Designing a minibinder against an Hpt domain-containing protein from Oxynema

Target sequence: MFDFERLEEISGGDLEFQREILEAFLEDSRETLVRVRQSWQSQDAGAIADGAHQIKGSSSNVGASSIQKIALELESQAKQGNLTDTLACIEGLEEQLDGVSLFIRERLSA

Starting minibinder sequence: SNPALITLFIQVREALQGREIERARELIEEFEELIDEIYDPDGEGEGEEDEEEESLPPFLQRRFFRRFLPVLRRRFERLKRAQ

Predicted structure:
Amino acid sequence: MFDFERLEEISGGDLEFQREILEAFLEDSRETLVRVRQSWQSQDAGAIADGAHQIKGSSSNVGASSIQKIALELESQAKQGNLTDTLACIEGLEEQLDGVSLFIRERLSA
Amino acid sequence: SNPALITLFIQVREALQGREIERARELIEEFEELIDEIYDPDGEGEGEEDEEEESLPPFLQRRFFRRFLPVLRRRFERLKRAQ
């Protein structure tokens, strides 16, 4: 799910700060993904690619490597106009973001 | 591209962890100014850019990093109170 070396680099080993970073990432990515799903419904491949590019960049910054990989694939499929495959990527991103939420929740219980 | 935002973010975190109050204050101000300079949604600014196709356009990274300003300011205020 994560590149833990990158996640430690950006958080400096502070778990509370790591949680705050991941909460900001989750919130931003979920808002972006809502717009991506709306763009998929309207078949706007350019808007899908733009939102995928946003998620790819922010996931790279925090080390969310599984999300980064799916976002890269979503961006590639949207740029090629392959909208049939983009729904599966969107659903995969939703599932992975739920996994990030669970990871954050585990740190709150400490 | 976006190295300046992520680099400055890490510098703020380092200053906060090192309890460097004046350095953290200056770096947070610089971070906020960079975020505001990259894109102004009220004024129709444009991203100046060059091209790196794999790079996130500056205004998209600005939105991500702008969400973090309250977190950085809250940690800074906690640091000031602990001195």
């Amino acid at each position: 799910m994560f590149d833990f070396e990158r996640l430690e680099e950006i958080s400096g080993g502070d778990l509370e700060f790591q949680r705050e970073i991941l909460e900001a990432f989750l919130e931003d990515s979920r808002e972006t993904l809502v717009r991506v799903r709306q763009s998929w419904q309207s078949q706007d491949a350019g808007a899908i690619a733009d939102g995928a590019h946003q998620i790819k960049g922010s996931s790279s910054n925090v080390g969310a490597s599984s999300i980064q990989k799916i976002a890269l694939e979503l961006e590639s499929q949207a740029k090629q106009g392959n909208l049939t495959d983009t729904l599966a990527c969107i659903e995969g991103l939703e599932e992975q973001l739920d996994g990030v939420s669970l990871f954050i929740r585990e740190r709150l219980s400490a | 591209s976006n190295p300046a935002l992520i680099t400055l973010f890490i510098q703020v975190r380092e200053a906060l962890q090192g309890r460097e109050i004046e350095r953290a204050r200056e770096l947070i101000e610089e971070f906020e100014e960079l975020i505001d300079e990259i894109y102004d949604p009220d004024g129709e600014g444009e991203g100046e850019e060059d091209e790196e196709e794999e790079s996130l356009p500056p205004f998209l990274q600005r939105r991500f990093f702008r969400r973090f300003l309250p977190v950085l300011r809250r940690r800074f205020e906690r640091l000031k109170r602990a001195q």

The site was a mostly helical face of the target, with the hydrophobic F17, I21, A24 and F25 bordered by the acidic D14, E16, E20, E27, D28 and E31. The binder's third helix lay along this face, presenting F64, F68, V71 and L72 to the hydrophobic side chains and R67, R74, R75 and R78 to the acids. Its first helix added I6, F9, R13 and Q17 around the target's I10 and G12.

All structures and binding effects described here came from computation rather than experiment. Each trial mutated the best design so far and was compared with it.

1. With F9→W, E54→L and S55→G, computed binding went down. The tryptophan retained the phenylalanine's contacts with target I10, F17 and I21 and added a hydrogen bond to the I10 backbone, while both loop positions stayed clear of the target. However, the binder moved, and its F64 lost touch with target D28. The larger ring may have been hard to accommodate. The starting design was kept.

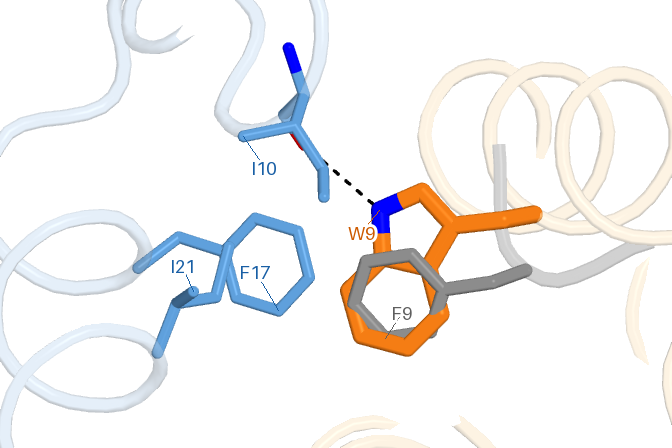
F9→W beside target I10, F17 and I21, with the old side chain gray, the new one orange and target residues blue. Throughout, dashed lines are the polar contacts of just the one model drawn; the description keeps to bonds found in a majority of the models.

2. I6→M, V71→I and L72→F made computed binding go up. The methionine still touched target N61 but gave up I10. The binder's I71 lay against target F17 and E20, and its F72 against F17, as their predecessors had. Larger hydrophobic side chains may have enclosed the F17 ring better, though no mutation was tested alone. All three were carried forward.

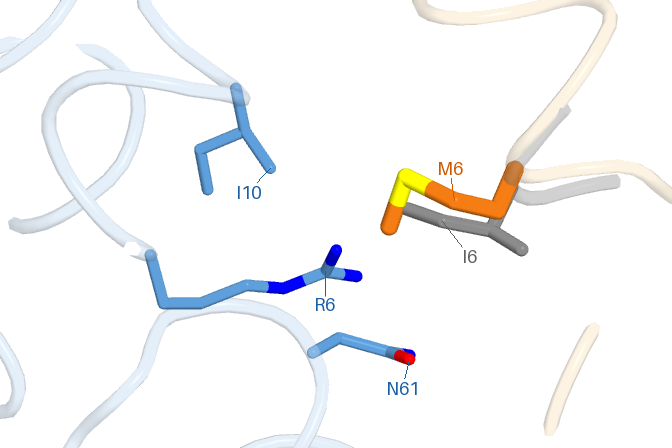
I6→M with target R6, I10 and N61.

3. E48→Y and Q61→A left computed binding essentially unchanged. Loop position 48 made no lasting contact in either form, and the alanine only grazed target Q54, replacing a glutamine that had no stable partner in this design. Neither mutation was kept.

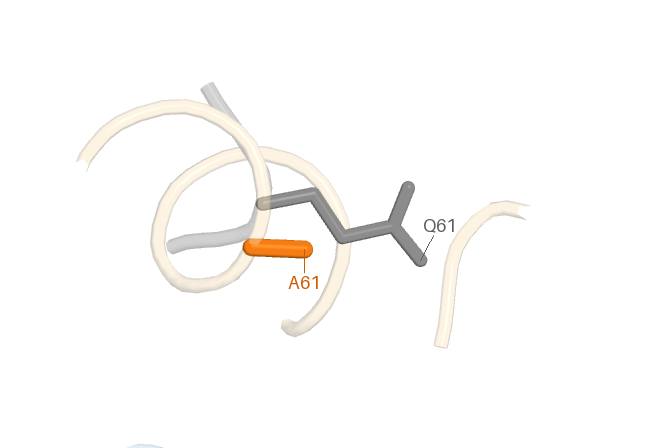
Q61→A, with no target residue near enough to be drawn.

4. After M6→L, R13→E, F64→W and R67→P, computed binding went down sharply, and the binder could not be placed reliably. Its R67 had formed salt bridges with target E27, D28 and E31. Proline cannot form these and tends to disrupt a helix, making it a likely culprit, while glutamate at 13 added negative charge near an acidic surface. The variant was discarded.

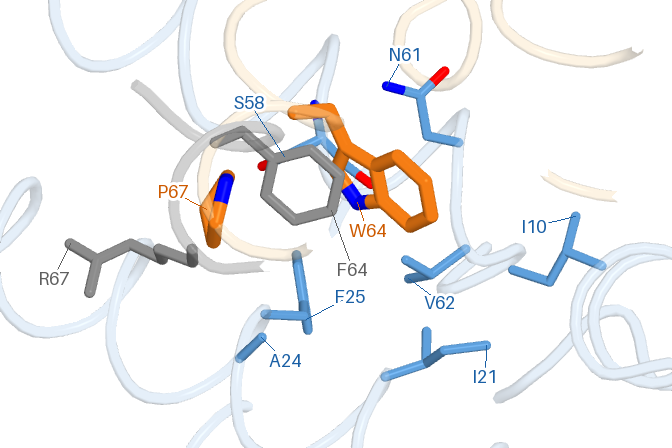
F64→W and R67→P laid onto the earlier design's pose, near target I21, A24, F25, S58 and V62.

5. F9→V, F65→Y, R67→A and R75→M also sent computed binding far down, leaving no trustworthy model of the complex. The binder's R75 had paired with target D14, E16 and E20, so losing it along with R67 removed positive charge from both acidic clusters. Valine also offered less surface than F9 had presented to target F17 and I21. Either loss could explain the result, and the variant was dropped.

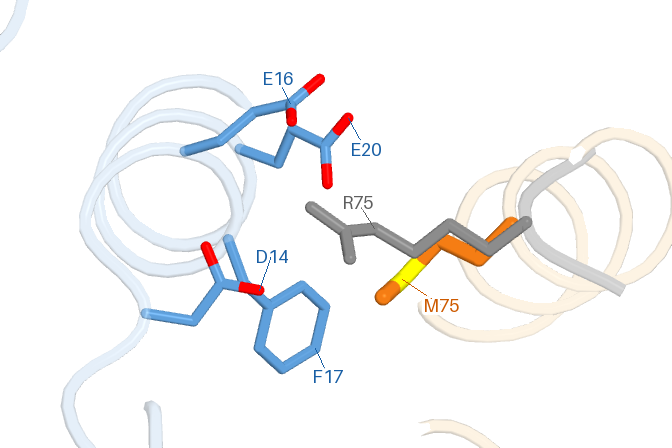
R75→M laid onto the earlier design's pose, with target D14, E16, F17 and E20.

6. Computed binding under M6→R and R63→E went down. The new arginine gained a salt bridge to target E9 and backbone hydrogen bonds, but sat close to the target's own positive R6. At 63, a salt bridge to target D28 and a hydrogen bond to T32 disappeared, and the glutamate found no partner. These costs apparently outweighed the gains, and neither mutation was retained.

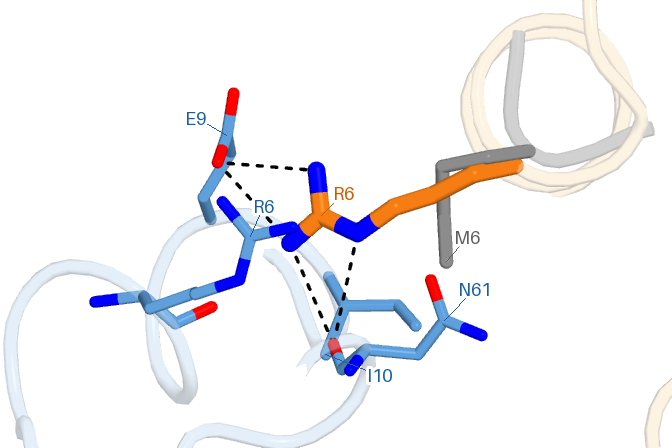
M6→R among target R6, E9, I10 and N61.

7. With E48→Y and P57→K, computed binding went up. The proline had rested against target H53, whereas neither new residue held a lasting contact in this model, so contacts did not explain the gain. Both mutations made the binder less negative overall, which may have suited the acidic site. This became the best design so far.

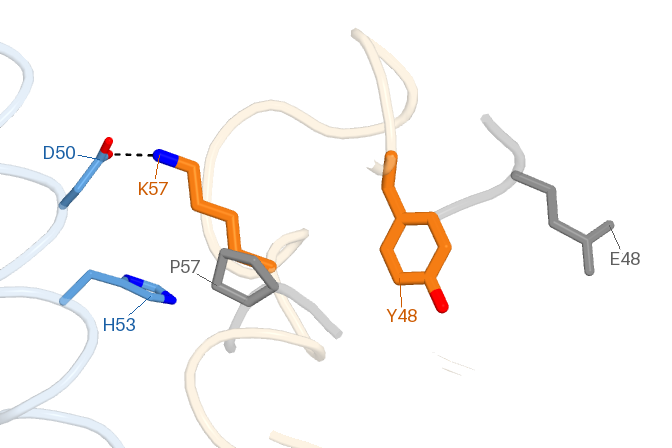
P57→K and E48→Y, shown with target D50 and H53.

8. E54→D, S55→G, Q61→N and R67→Q brought computed binding down. Glutamine at 67 hydrogen-bonded to the backbone of target A24 but lacked the charge for the arginine's salt bridges. The binder's Q61 had by now formed hydrogen bonds with target Q54, S58 and N61, whereas the shorter asparagine only brushed G57 and N61. The loop positions remained out of contact, so the lost polar interactions were the likelier cause. The variant was set aside.

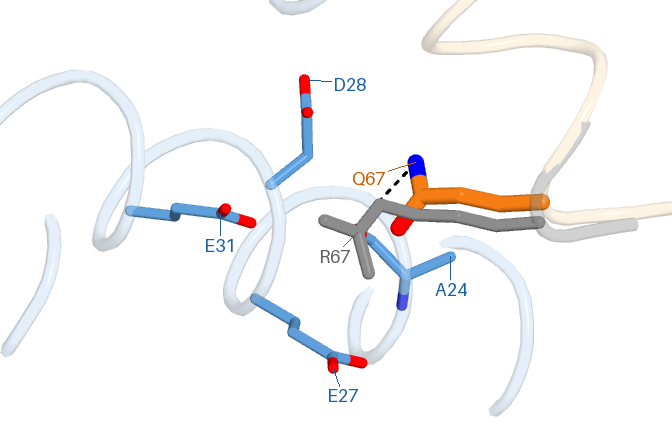
R67→Q facing target A24, E27, D28 and E31.

9. The combination E53→Q, Q61→F and F64→N drove computed binding far down. The binder's F64 had sat against target F25, S58 and V62. Asparagine kept S58 and bonded to the G57 backbone but abandoned the hydrophobic partners. Phenylalanine at 61 touched target N61 without the glutamine's hydrogen bonds, and position 53 stayed marginal. The binder settled differently, perhaps for lack of a hydrophobic anchor at 64, and the mutations were rejected.

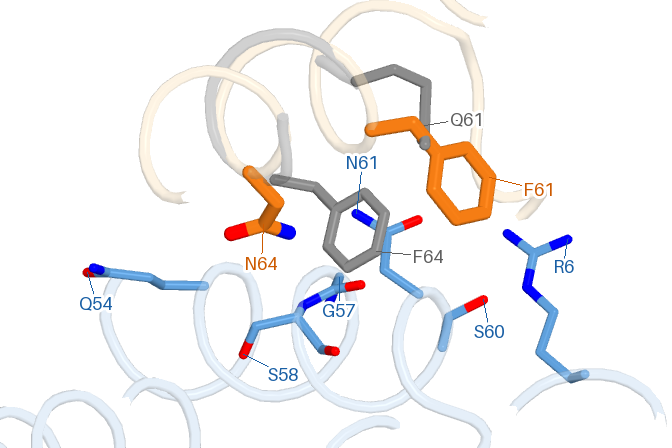
F64→N and Q61→F with the old binder laid onto the new pose, near target Q54, G57, S58 and N61.

10. With M6→G, F9→Y, F64→L and F68→E, computed binding went down steeply and the binder's position became uncertain. Its F68 had covered target I21 and A24, a nonpolar patch where a carboxylate would probably be costly to bury. Smaller residues at 6 and 64 may have compounded this. None of the mutations was kept.

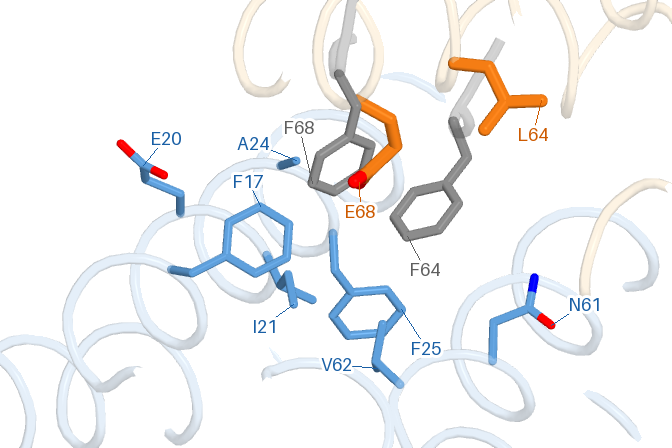
F64→L and F68→E laid onto the earlier design's pose, near target I21, A24, F25 and V62.

11. F9→Q, K57→H, F64→Y and R67→Y produced a large drop in computed binding. The binder changed position, and its Q9 held only a hydrogen bond to the backbone of target I10. Its Y64 lay against target N61 instead of F25 and V62, Y67 exchanged the salt bridges for hydrogen bonds to target D28 and S58, and position 57 remained unengaged. Hydrogen bonds seemed a poor substitute for hydrophobic contact and charge pairing. The variant was discarded.

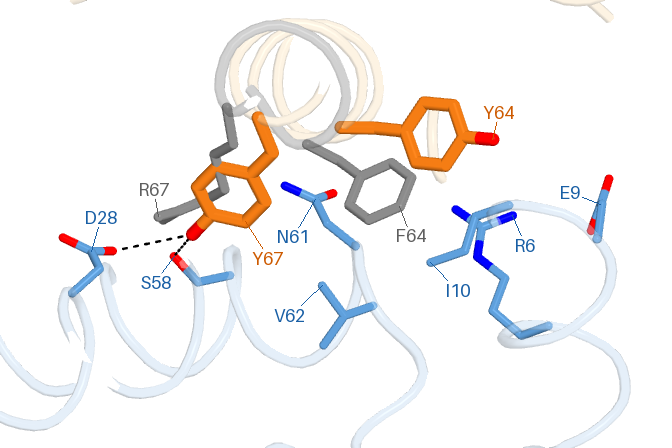
R67→Y and F64→Y with the old binder laid onto the new pose, near target D28, S58, N61 and V62.

12. When Q61→A was paired with F64→W, computed binding went down. The tryptophan retained target F25, S58 and V62 and extended to A24 and N61, but the alanine lost the glutamine's hydrogen bonds. Those bonds had been absent in trial 3, which may explain why the same alanine seemed harmless there. The best design so far stood.

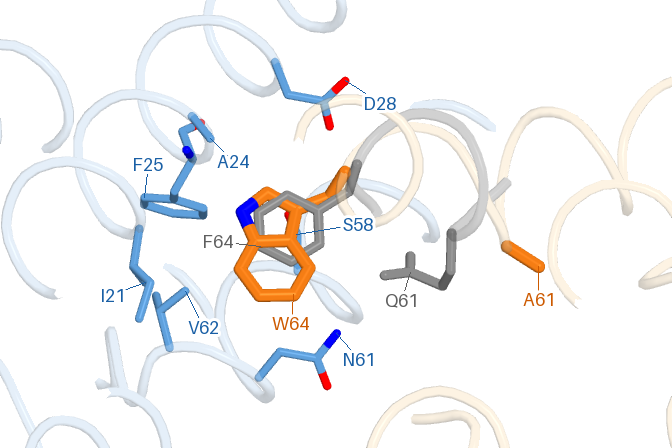
F64→W and Q61→A near target A24, F25, S58, N61 and V62.

13. S55→A, F64→L and F65→G took computed binding a long way down. Leucine touched target F25, S58 and N61 but no longer V62, and position 55 stayed out of contact. The binder's F65 had only skimmed target N61, yet glycine there may have destabilized the helix just beside the diminished anchor. These mutations were dropped.

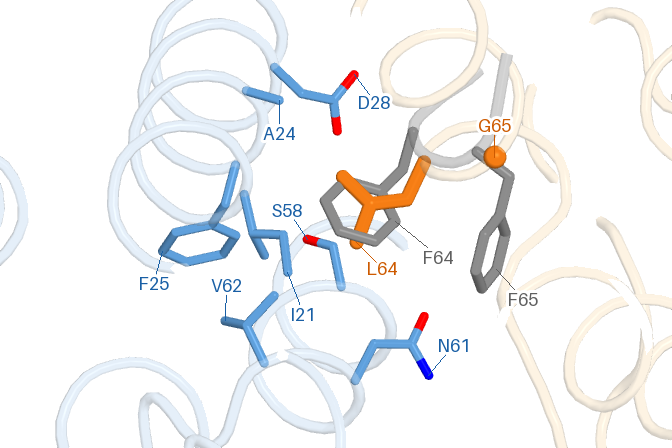
F64→L and F65→G near target F25, S58, N61 and V62.

14. Following M6→I, R13→N and F72→I, computed binding went down markedly. Isoleucine at 6 traded target N61 for I10. The asparagine still touched target F17 but lost the arginine's hydrogen bonds to the E9 and I10 backbone. Isoleucine at 72 no longer reached F17, and the binder's R75 lost its salt bridge to target E16. Poorer coverage of F17 was a plausible cause, and the variant was not kept.

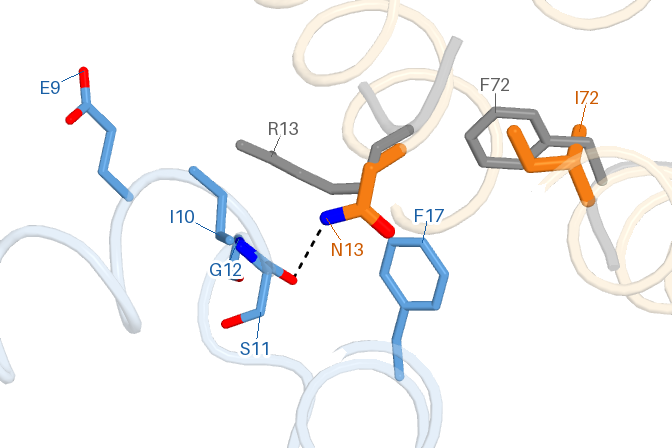
R13→N and F72→I with target E9, I10, G12 and F17.

15. R13→V, D36→A, S55→E and F68→L moved computed binding down. Valine lay against target I10, S11 and F17 without the arginine's hydrogen bonds, while positions 36 and 55 had no partners before or after. Leucine kept target I21 but lost A24, and the binder's F9 slipped off target F17. Thinner hydrophobic contact may have been responsible. The variant was rejected.

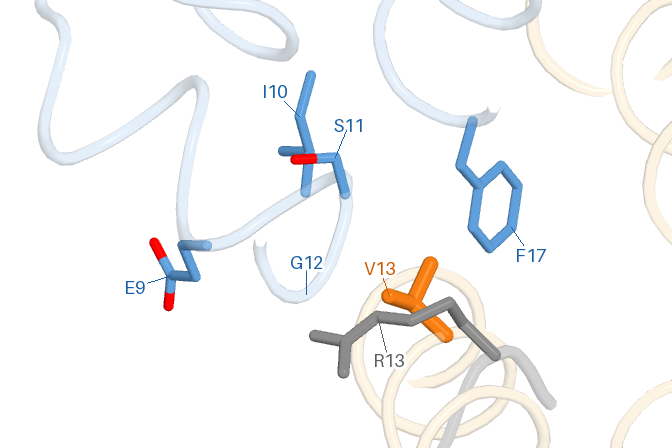
R13→V beside target E9, I10, S11, G12 and F17.

16. With R13→V, E49→D, P58→A and F64→W, computed binding went up. The tryptophan spanned target A24, F25, D28, S58 and V62 and hydrogen-bonded to N61. Valine touched target F17, so the arginine's backbone bonds appeared dispensable, and positions 49 and 58 stayed off the interface. Both W64 and V13 had appeared in poorer variants, but here the binder retained Q61, R67 and F68. The broader ring may have helped in that setting, although its effect was not isolated. All four mutations were carried forward.

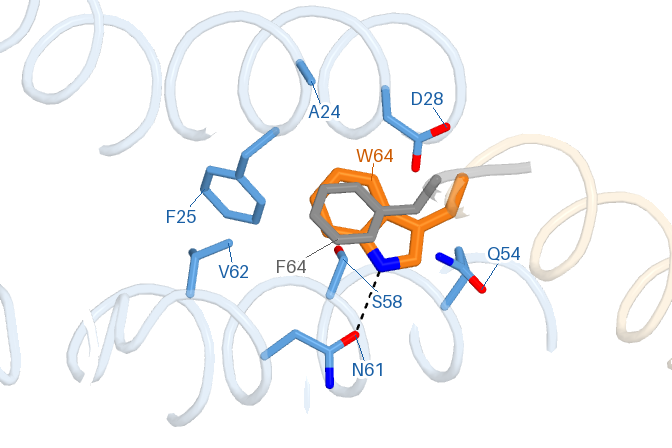
F64→W among target A24, F25, D28, S58, N61 and V62.

17. L8→V, G47→S and R81→A made no appreciable difference to computed binding. None of these positions engaged the target before or after mutation, which probably explained the indifference. They were not adopted.

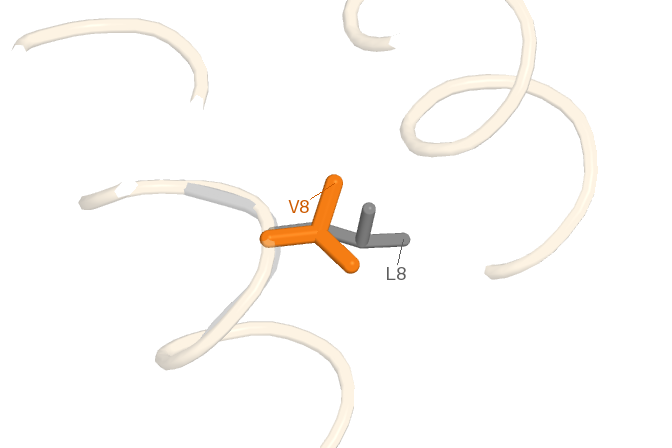
L8→V, with no target residue close enough to be drawn.

The best design overall came from trial 16 and carried I6→M, R13→V, E48→Y, E49→D, P57→K, P58→A, F64→W, V71→I and L72→F. Its computed binding was far above that of the starting design, and its interface was predicted with confidence.

Final minibinder sequence: SNPALMTLFIQVVEALQGREIERARELIEEFEELIDEIYDPDGEGEGYDDEEEESLKAFLQRRWFRRFLPIFRRRFERLKRAQ

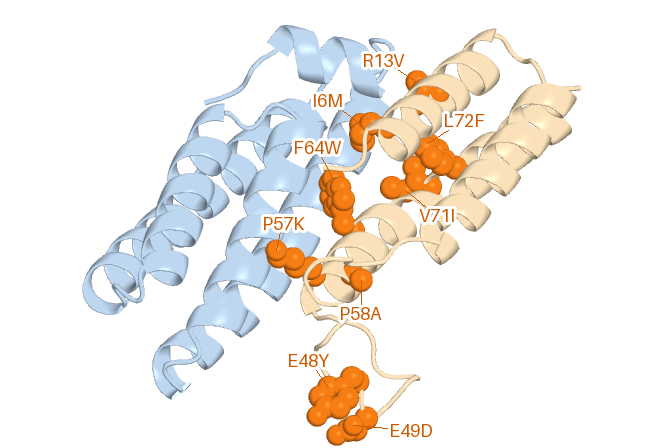
The whole final complex, with the target pale blue, the binder pale orange and side chains that differ from the start as orange spheres.

The predictions favored a hydrophobic core with positive charge along its edge, though mutations always came in groups, so single-position preferences remained inferences. The core called for a large aromatic at binder position 64, tryptophan or phenylalanine, against target F25 and V62. It also favored phenylalanine at 68 over target I21 and A24, and phenylalanine at 9 against target F17 and I21. The binder's V13, I71 and F72 completed a nonpolar surround for target F17.

At the edge, the predictions favored arginine at binder positions 63 and 67 for the target's E27, D28 and E31 cluster, and at 75 for D14, E16 and E20, supported by the untested R78. Glutamine at 61 suited the target's polar surface around Q54, and methionine at 6 sat against target N61. The changes to avoid were smaller or more polar side chains at 9, 64 and 68, neutral or acidic replacements for the salt-bridging arginines, and new proline or glycine in the middle of the third helix.